A binder for this site on the putative pre-16S rRNA nuclease of Myxococcus xanthus faces a mixed chemical problem: it must cover hydrophobic side chains on helices and a loop while accommodating the charged and polar groups among them. All structures here are computed, and whether a change helps or harms binding is a prediction that no measurement has confirmed.

Target sequence: MRTMGLDLGTKTIGVAVSDGLGLTAQGITTVRRTSLKADLAALATVASEHEVTHVVLGLPLNMDGSEGPRAEASRKFADTLAQSLGVTVELWDERLSTVAATRTLLEADVSRARRREVIDQVAAQFILQGWLDAHRPPDTDYHPDDYDSEP

Starting minibinder, 90 residues: MSRRERALLRELKKWKRKAEEDPNPDSEENRIIFKANSFILASVLRRLFPDVDYDYLKARIDRLFKELSPKEAREKAAEILMEILEEELR

The two are predicted to dock like this:
């Protein structure tokens, strides 16, 4: 049972998935956008392969906190994604985590020509990690799922 | 050591080992990816051990990636994170 993090770009969708314990966000892939139907199908494949039950989609607000076209596109995509995948989809304000500060540090290291593809995948990781950090799973689970375990 | 502490240690060891398997470890794409993964692992360490100074750790990792090749920086970041984890587990 895993959470998938998404960063919706104009040409790509960055994809990350949580580990089985909800500890780390792991970068999975970047989906090249072609059509809404194809995009959703690619995400459904990732969700099925990783047993995803919850999706966190970044909400790219303007610097003043208002919504622009990117935020509106994200809201529409979230609605369609929830319907299509049959999973819960939550919008996550990218400013509520380390995503914005970390994105700034990462952008300083990248040429402009390659920024979009790599940054979208990494942005999905930080979106998901910010959500994981803020939504710590309960410690009431008495069935360990990590079987490298043991004394 | 708890389940989550063991999982973090396992992820750090795996992450350090995979640096040797990458055919082009010093690409600029990997600079971004390795730095991002280092920050993710540091964030997890802070959640397990709230007294860890996360801002200082992030600044130190950032400097590694400015001063070293991506492969070297990844290796040093993994070592630092593992040392902190091992100290917290003592």
């Amino acid at each position: 049972m895993r959470t998938m993090g998404l960063d919706l770009g104009t040409k790509t969708i960055g994809v990350a998935v949580s580990d089985g314990l909800g500890l780390t966000a792991q970068g999975i892939t970047t989906v090249r956008r072609t059509s809404l139907k194809a995009d959703l199908a690619a995400l459904a494949t990732v969700a099925s392969e990783h047993e995803v039950t919850h999706v966190v989609l970044g909400l790219p607000l303007n610097m003043d906190g208002s919504e622009g076209p990117r935020a509106e596109a994200s809201r529409k995509f979230a609605d369609t994604l929830a319907q299509s995948l049959g999973v819960t989809v939550e919008l996550w304000d990218e400013r509520l985590s380390t995503v914005a500060a970390t994105r700034t540090l990462l952008e300083a290291d990248v040429s402009r020509a390659r920024r979009r593809e790599v940054i979208d995948q990494v942005a999905a990781q930080f979106i998901l990690q910010g959500w994981l950090d803020a939504h710590r799973p309960p410690d009431t689970d008495y069935h360990p799922d990590d079987y490298d375990s043991e004394p | 050591m708890s389940r989550r502490e063991r999982a973090l240690l396992r992820e750090l060891k795996k992450w350090k080992r995979k640096a040797e398997e990458d055919p082009n470890p010093d690409s600029e794409e990997n600079r971004i990816i390795f730095k991002a993964n280092s920050f993710i692992l540091a964030s997890v360490l802070r959640r397990l051990f709230p007294d860890v100074d996360y801002d200082y750790l992030k600044a130190r990792i950032d400097r590694l990636f400015k001063e070293l090749s991506p492969k070297e920086a990844r290796e040093k970041a993994a070592e630092i994170l593992m040392e902190i984890l091992e100290e917290e587990l003592r």

The binder's first helix lies by the target's Leu21 and Leu23, and its second runs across Leu106, Val118, Val122 and Phe126. Each step alters the parent, meaning the best design so far.

The first step, R10G, is predicted to be neutral. The binder's Arg10 forms a salt bridge with the target's Asp146, whereas glycine makes no lasting contact, so that ion pair seems dispensable. The parent stays.

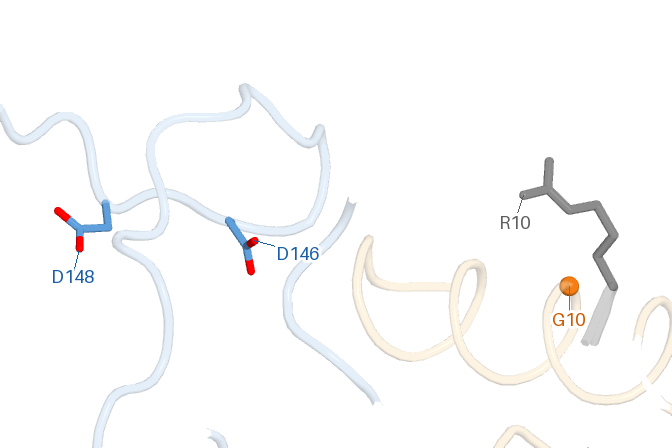
R10G near Asp146 and Asp148, with the old side chain gray, the new one orange and target residues blue. Each close-up shows one of several predicted models, with close polar atoms joined by dashes; the discussion ignores those that don't recur across predictions.

V44M is predicted to be strongly deleterious and is dropped. The binder's Val44 rests against the target's Leu23, and with methionine the complex cannot be modelled reliably. The longer side chain may not fit where a compact, branched one does.

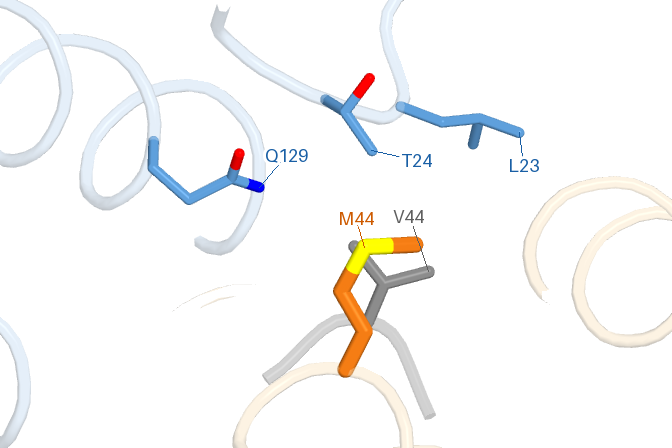
V44M with the target's Leu23, Thr24 and Gln129.

R6E+I40F+D62S is predicted to bind far worse, with no dependable placement, and is discarded. On the binder, Arg6 and Asp62 hardly engage the target, but Ile40 nestles among the target's Thr24, Gln125, Phe126 and Gln129. Crowding by the aromatic ring is a plausible cause, though untested alone.

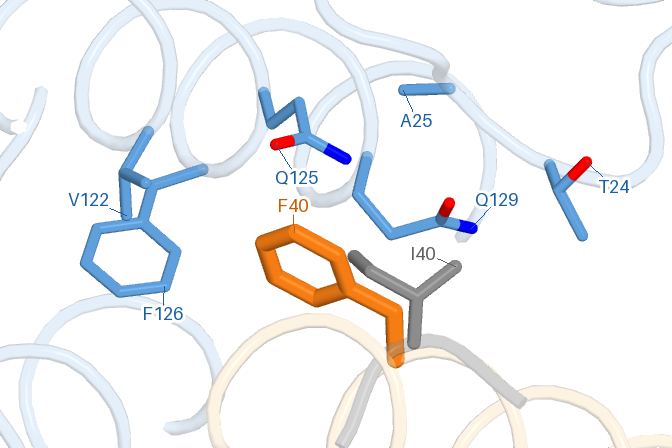
I40F among the target's Thr24, Gln125, Phe126 and Gln129.

E29D+A77V+I84K is predicted to be neutral, leaving the parent in place. Shortening the binder's Glu29 forfeits a salt bridge to the target's Arg114 but preserves packing against Val118. The other changes lie outside the interface.

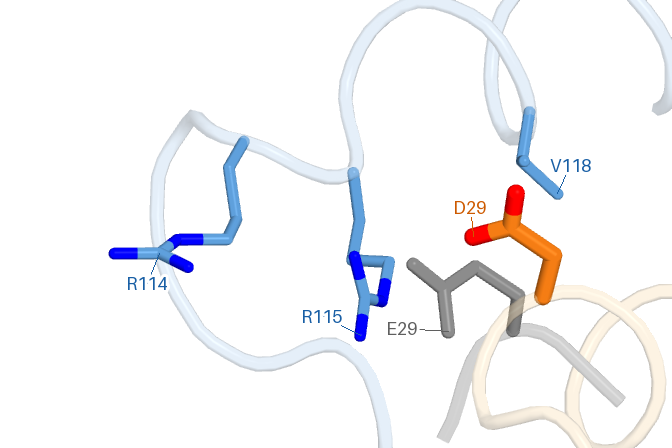
E29D beside the target's Arg114, Arg115 and Val118.

E11N+L64I is predicted to be beneficial and becomes the parent. The binder's Glu11 only grazes the target's Gln26, whereas Asn11 hydrogen-bonds to Asp19, and the binder's Arg4 gains contact with the target's Asp139. An amide should suit an acidic neighbour better than a carboxylate does. Position 64 makes no steady contact, though an indirect contribution remains possible.

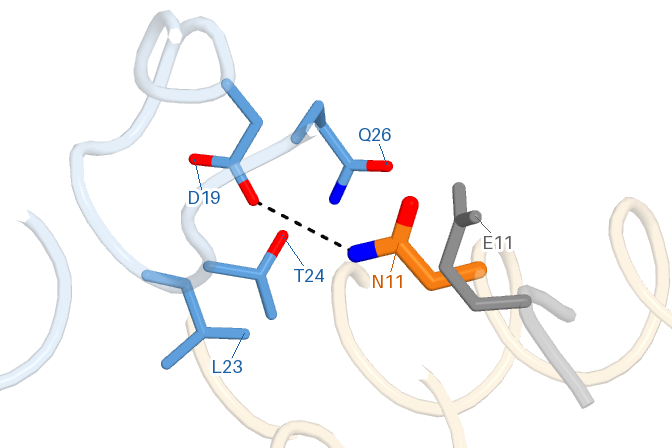
E11N with the target's Asp19, Thr24 and Gln26.

For R3Y+E29D+K35M the prediction is neutral, and the parent is retained. The binder's Arg3 lies against the target's Leu21, Tyr142 and Tyr147, while tyrosine merely brushes Leu21 and Thr140. Asp29 gives up a salt bridge, now to the target's Arg112, and Met35 covers Leu106 as lysine did. New contacts, including an ion pair between binder Arg4 and target Asp139, may offset the losses.

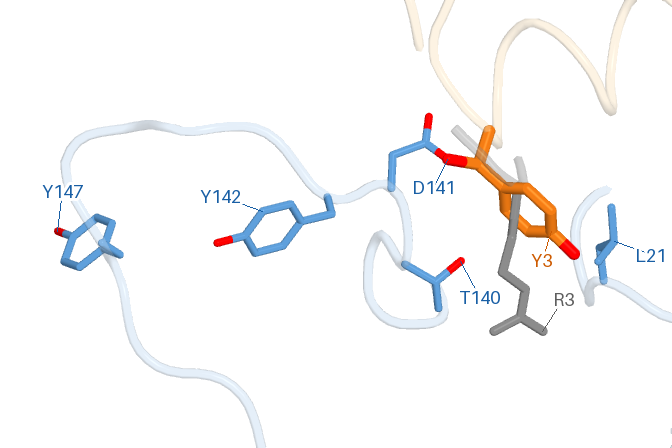
R3Y near the target's Leu21, Tyr142 and Tyr147.

R4Y+A7E+E88K is predicted to bind better and is carried forward. The binder's Arg4 sits close to the like charge of the target's Arg136. Tyrosine removes that pairing, keeps the packing, reaches Leu21 and hydrogen-bonds to the backbone of Pro137. Glu7 covers the target's Leu21 and Leu23 more fully than alanine, despite approaching the acidic Asp19. Lys88 is outside the interface, while binder Lys35 gains a salt bridge to target Asp109. The benefit may be shared among the changes.

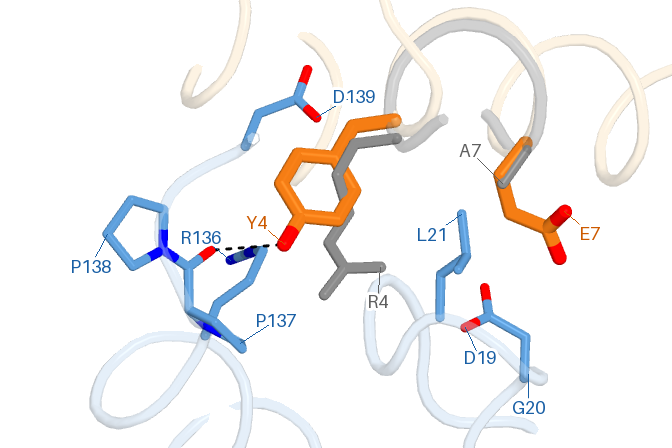
R4Y and A7E with the target's Asp19, Leu21, Arg136, Pro137 and Asp139.

F39Y is predicted to be beneficial and gives the next parent. The binder's Phe39 has by now lost its initial contacts, and tyrosine restores packing against the target's Phe126. The hydroxyl may favor a better ring position at a partly exposed edge.

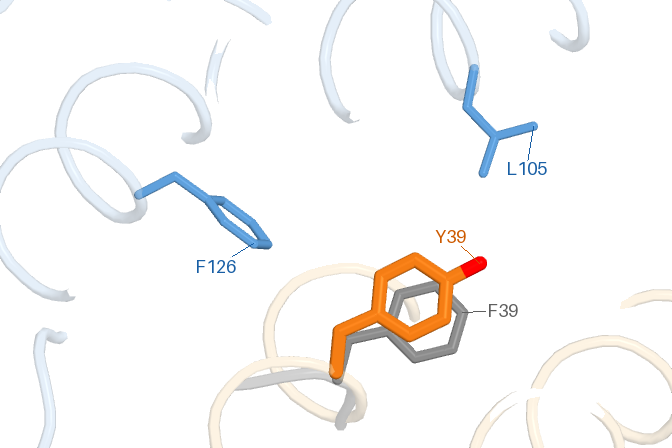
F39Y beside the target's Leu105 and Phe126.

I32V+A36M+N37H is predicted to bind better and is adopted. The binder's Ala36 touches only the target's Val122, whereas methionine also spans Leu106 and Phe126. Val32 withdraws from Leu106, Val110 and Arg115 but holds Val118, and His37 keeps the hydrogen bond to Gln125 while adding contact with Gln26. Methionine plausibly fills hydrophobic space as valine makes room, although neither is tested alone. Some contacts fade, including that of binder Tyr39 with target Phe126.

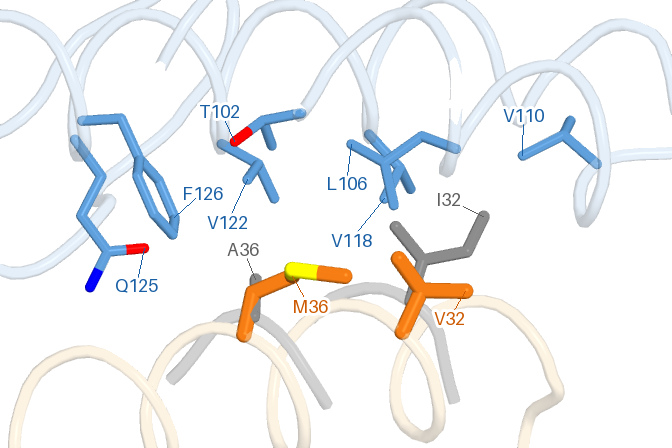
I32V and A36M with the target's Leu106, Val118, Val122 and Phe126.

R3N+Y4I+I40V is predicted to be deleterious and is set aside. The binder's Asn3 only skims the target's Leu21, and Ile4 keeps Leu23 but trades Leu21 and Asp139 for Pro137 and Thr140. Val40 retains isoleucine's partners. Thinner coverage of Leu21 may explain the decline.

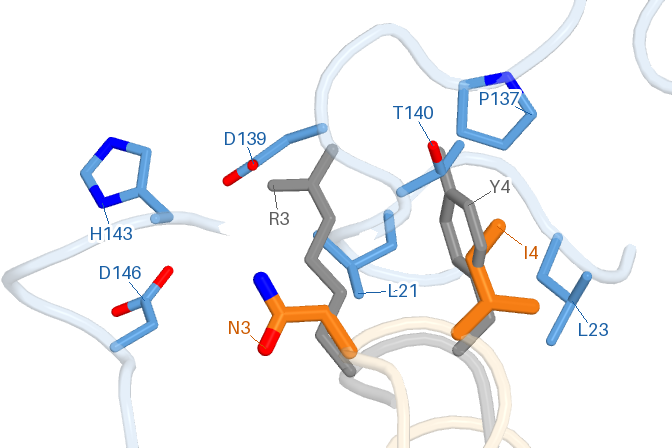
Y4I and R3N near the target's Leu21, Leu23, Pro137 and Asp139.

R3M+M36N+I40L is predicted to bind much worse and is rejected. The binder's Met3 and Leu40 keep their predecessors' contacts, but Asn36 holds only the target's Val122, releasing Leu106 and Phe126. Binder Tyr4 also leaves target Leu21. A short, polar amide on a hydrophobic patch is the likeliest liability, though leucine's different branching could contribute.

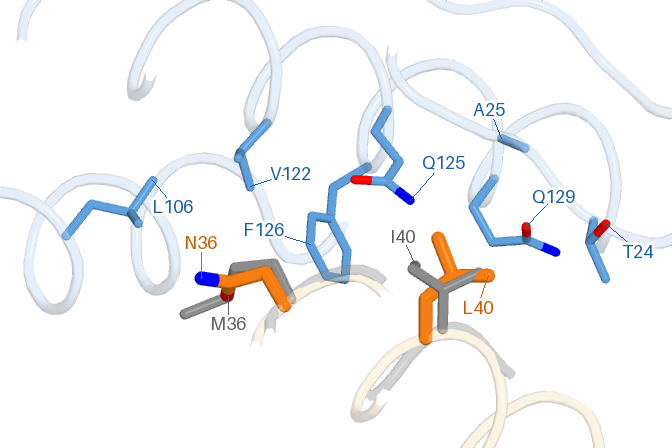
I40L and M36N with the target's Leu106, Val122, Gln125 and Phe126.

R3I is predicted to be neutral, so arginine stays. Isoleucine still lies against the target's Leu21 and adds Asp139, suggesting that the binder needs no positive charge here.

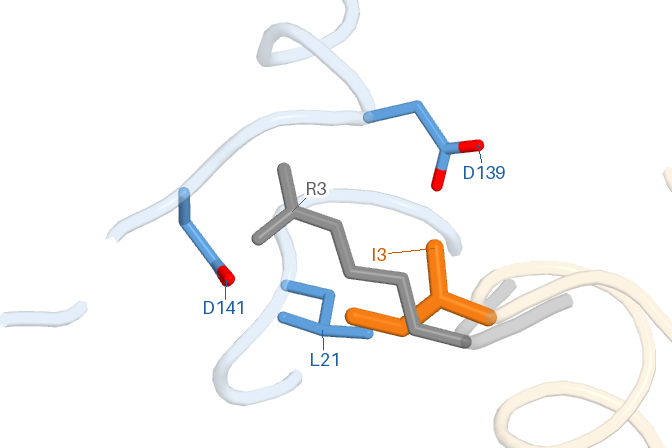
R3I beside the target's Leu21, Asp139 and Asp141.

S2Q+M36L+R47I is predicted to be strongly deleterious, yields no trustworthy complex and is dropped. In the parent, Ser2 has no stable partner, Met36 spans the hydrophobic patch and Arg47 pairs with the target's Asp133. Leucine may lack methionine's reach and flexibility, or isoleucine may sit poorly beside the acid; this step cannot distinguish them.

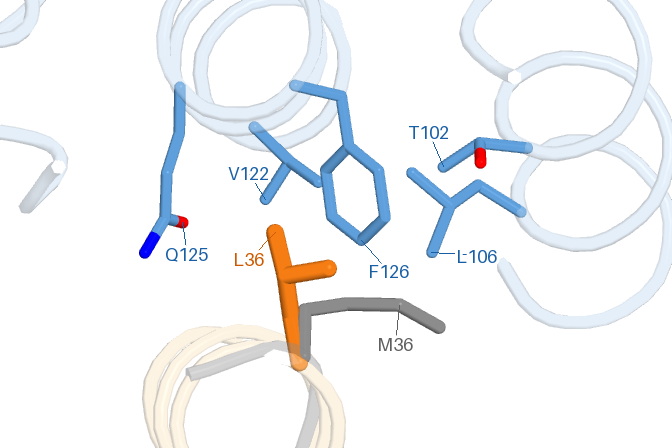
M36L laid onto the parent's pose, near the target's Leu106, Val122 and Phe126.

With E29S+I33L+M36K, binding is predicted to be far worse, and the parent stands. No reliable arrangement emerges. The binder's Glu29 and Ile33 both lean on the target's Val118, so that packing may suffer, while lysine at 36 would bring a charge onto the nonpolar surface that methionine covers.

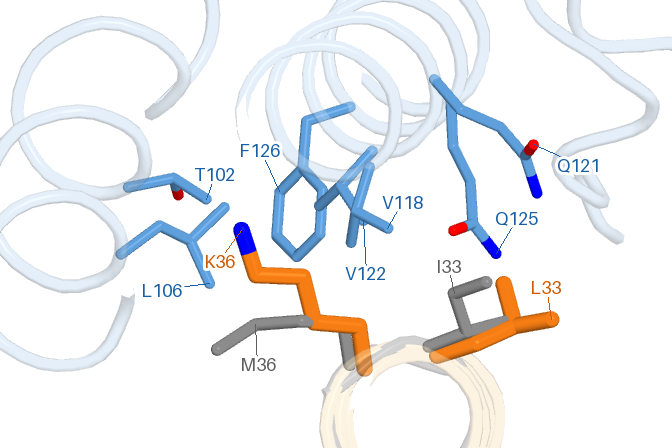
M36K and I33L laid onto the parent's pose, near the target's Leu106, Val118, Val122 and Phe126.

R3Y+E7L+L41Y is predicted to bind far worse and is discarded, its docking left uncertain. Tyrosine at binder position 3 was tolerated earlier, which points tentatively to the other changes. Leucine replaces a glutamate lying across the target's Asp19, Leu21 and Leu23, and tyrosine adds bulk where Leu41 just grazes the target's Thr24. These contacts do not settle the cause.

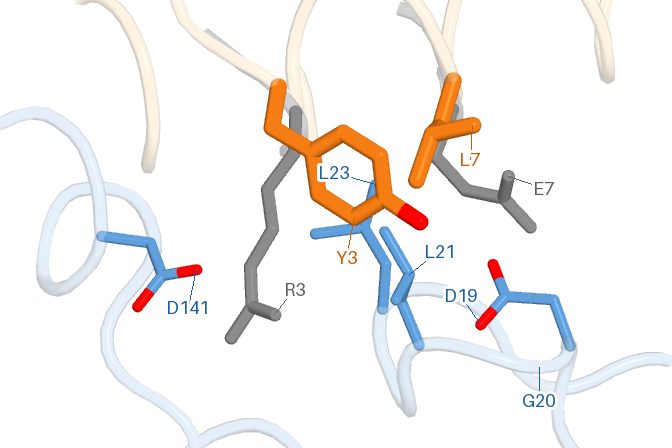
E7L and R3Y laid onto the parent's pose, near the target's Asp19, Leu21 and Leu23.

R3K+E28R+I40V is predicted to be neutral and is not kept. The binder's Lys3 still meets the target's Leu21, position 28 remains peripheral, and Val40 preserves contact with Gln125, Phe126 and Gln129. Valine thus seems acceptable, which shifts suspicion for the R3N+Y4I+I40V decline toward positions 3 and 4.

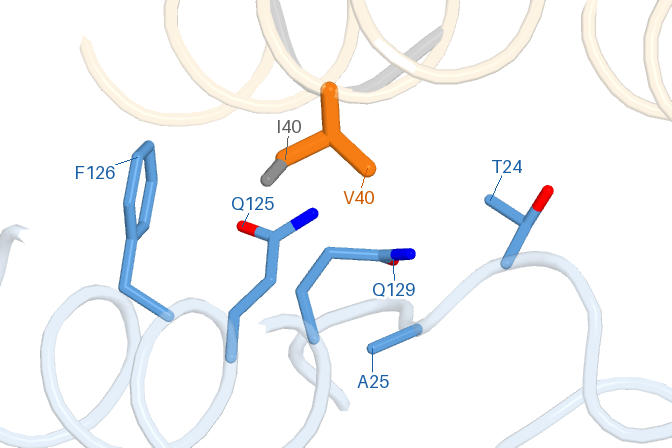
I40V with the target's Gln125, Phe126 and Gln129.

R47N is predicted to be neutral, and the parent is unchanged. The binder loses its salt bridge to the target's Asp133, with asparagine only brushing Asp133 and Arg136. Losing this ion pair therefore seems insufficient to explain S2Q+M36L+R47I.

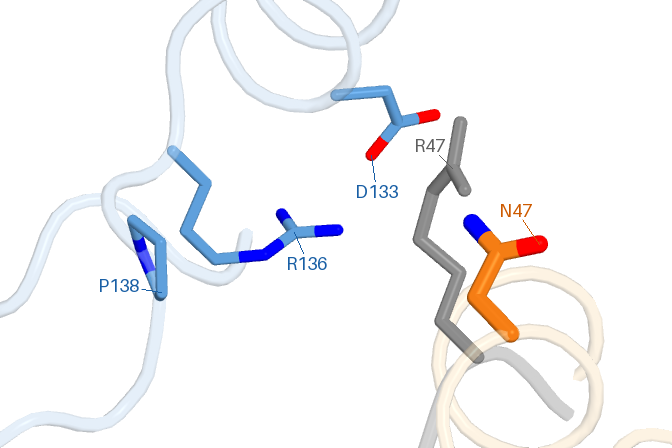
R47N near the target's Asp133, Arg136 and Pro138.

The best design overall carries R4Y+A7E+E11N+I32V+A36M+N37H+F39Y+L64I+E88K. It is predicted to bind far better than the start, with a confidently modelled interface.

Final sequence: MSRYERELLRNLKKWKRKAEEDPNPDSEENRVIFKMHSYILASVLRRLFPDVDYDYLKARIDRIFKELSPKEAREKAAEILMEILEEKLR

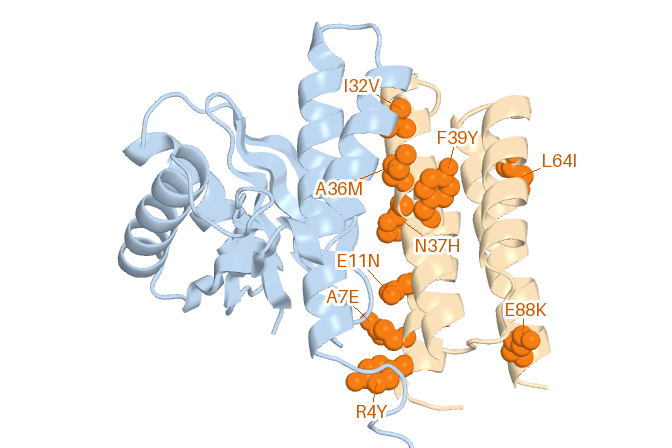
The final complex, with the target pale blue, the binder pale orange and side chains that differ from the start as orange spheres.

For this target, the predictions favor closely fitted hydrophobic packing along the binder's second helix. Position 36 suits a long, flexible, nonpolar methionine across the target's Leu106, Val122 and Phe126, flanked by binder Val32 and Ile33 on target Val118. Position 40 suits isoleucine or valine against Phe126 and its neighbouring glutamines, and position 44 a compact valine on Leu23. Position 37 supplies a hydrogen bond to Gln125, and tyrosine is favored at 39 although its contact does not persist.

On the first helix, the favored designs use Tyr4 and Glu7 to cover the target's Leu21 and Leu23, with an uncharged Asn11 hydrogen-bonding to Asp19. Position 3 accepts several side chains, and the salt bridges from positions 10, 29 and 47 appear expendable. The predictions argue against methionine at 44 and, less directly because those changes came in groups, against aromatic bulk at 40, polar or charged residues at 36, and giving up the ring at 4.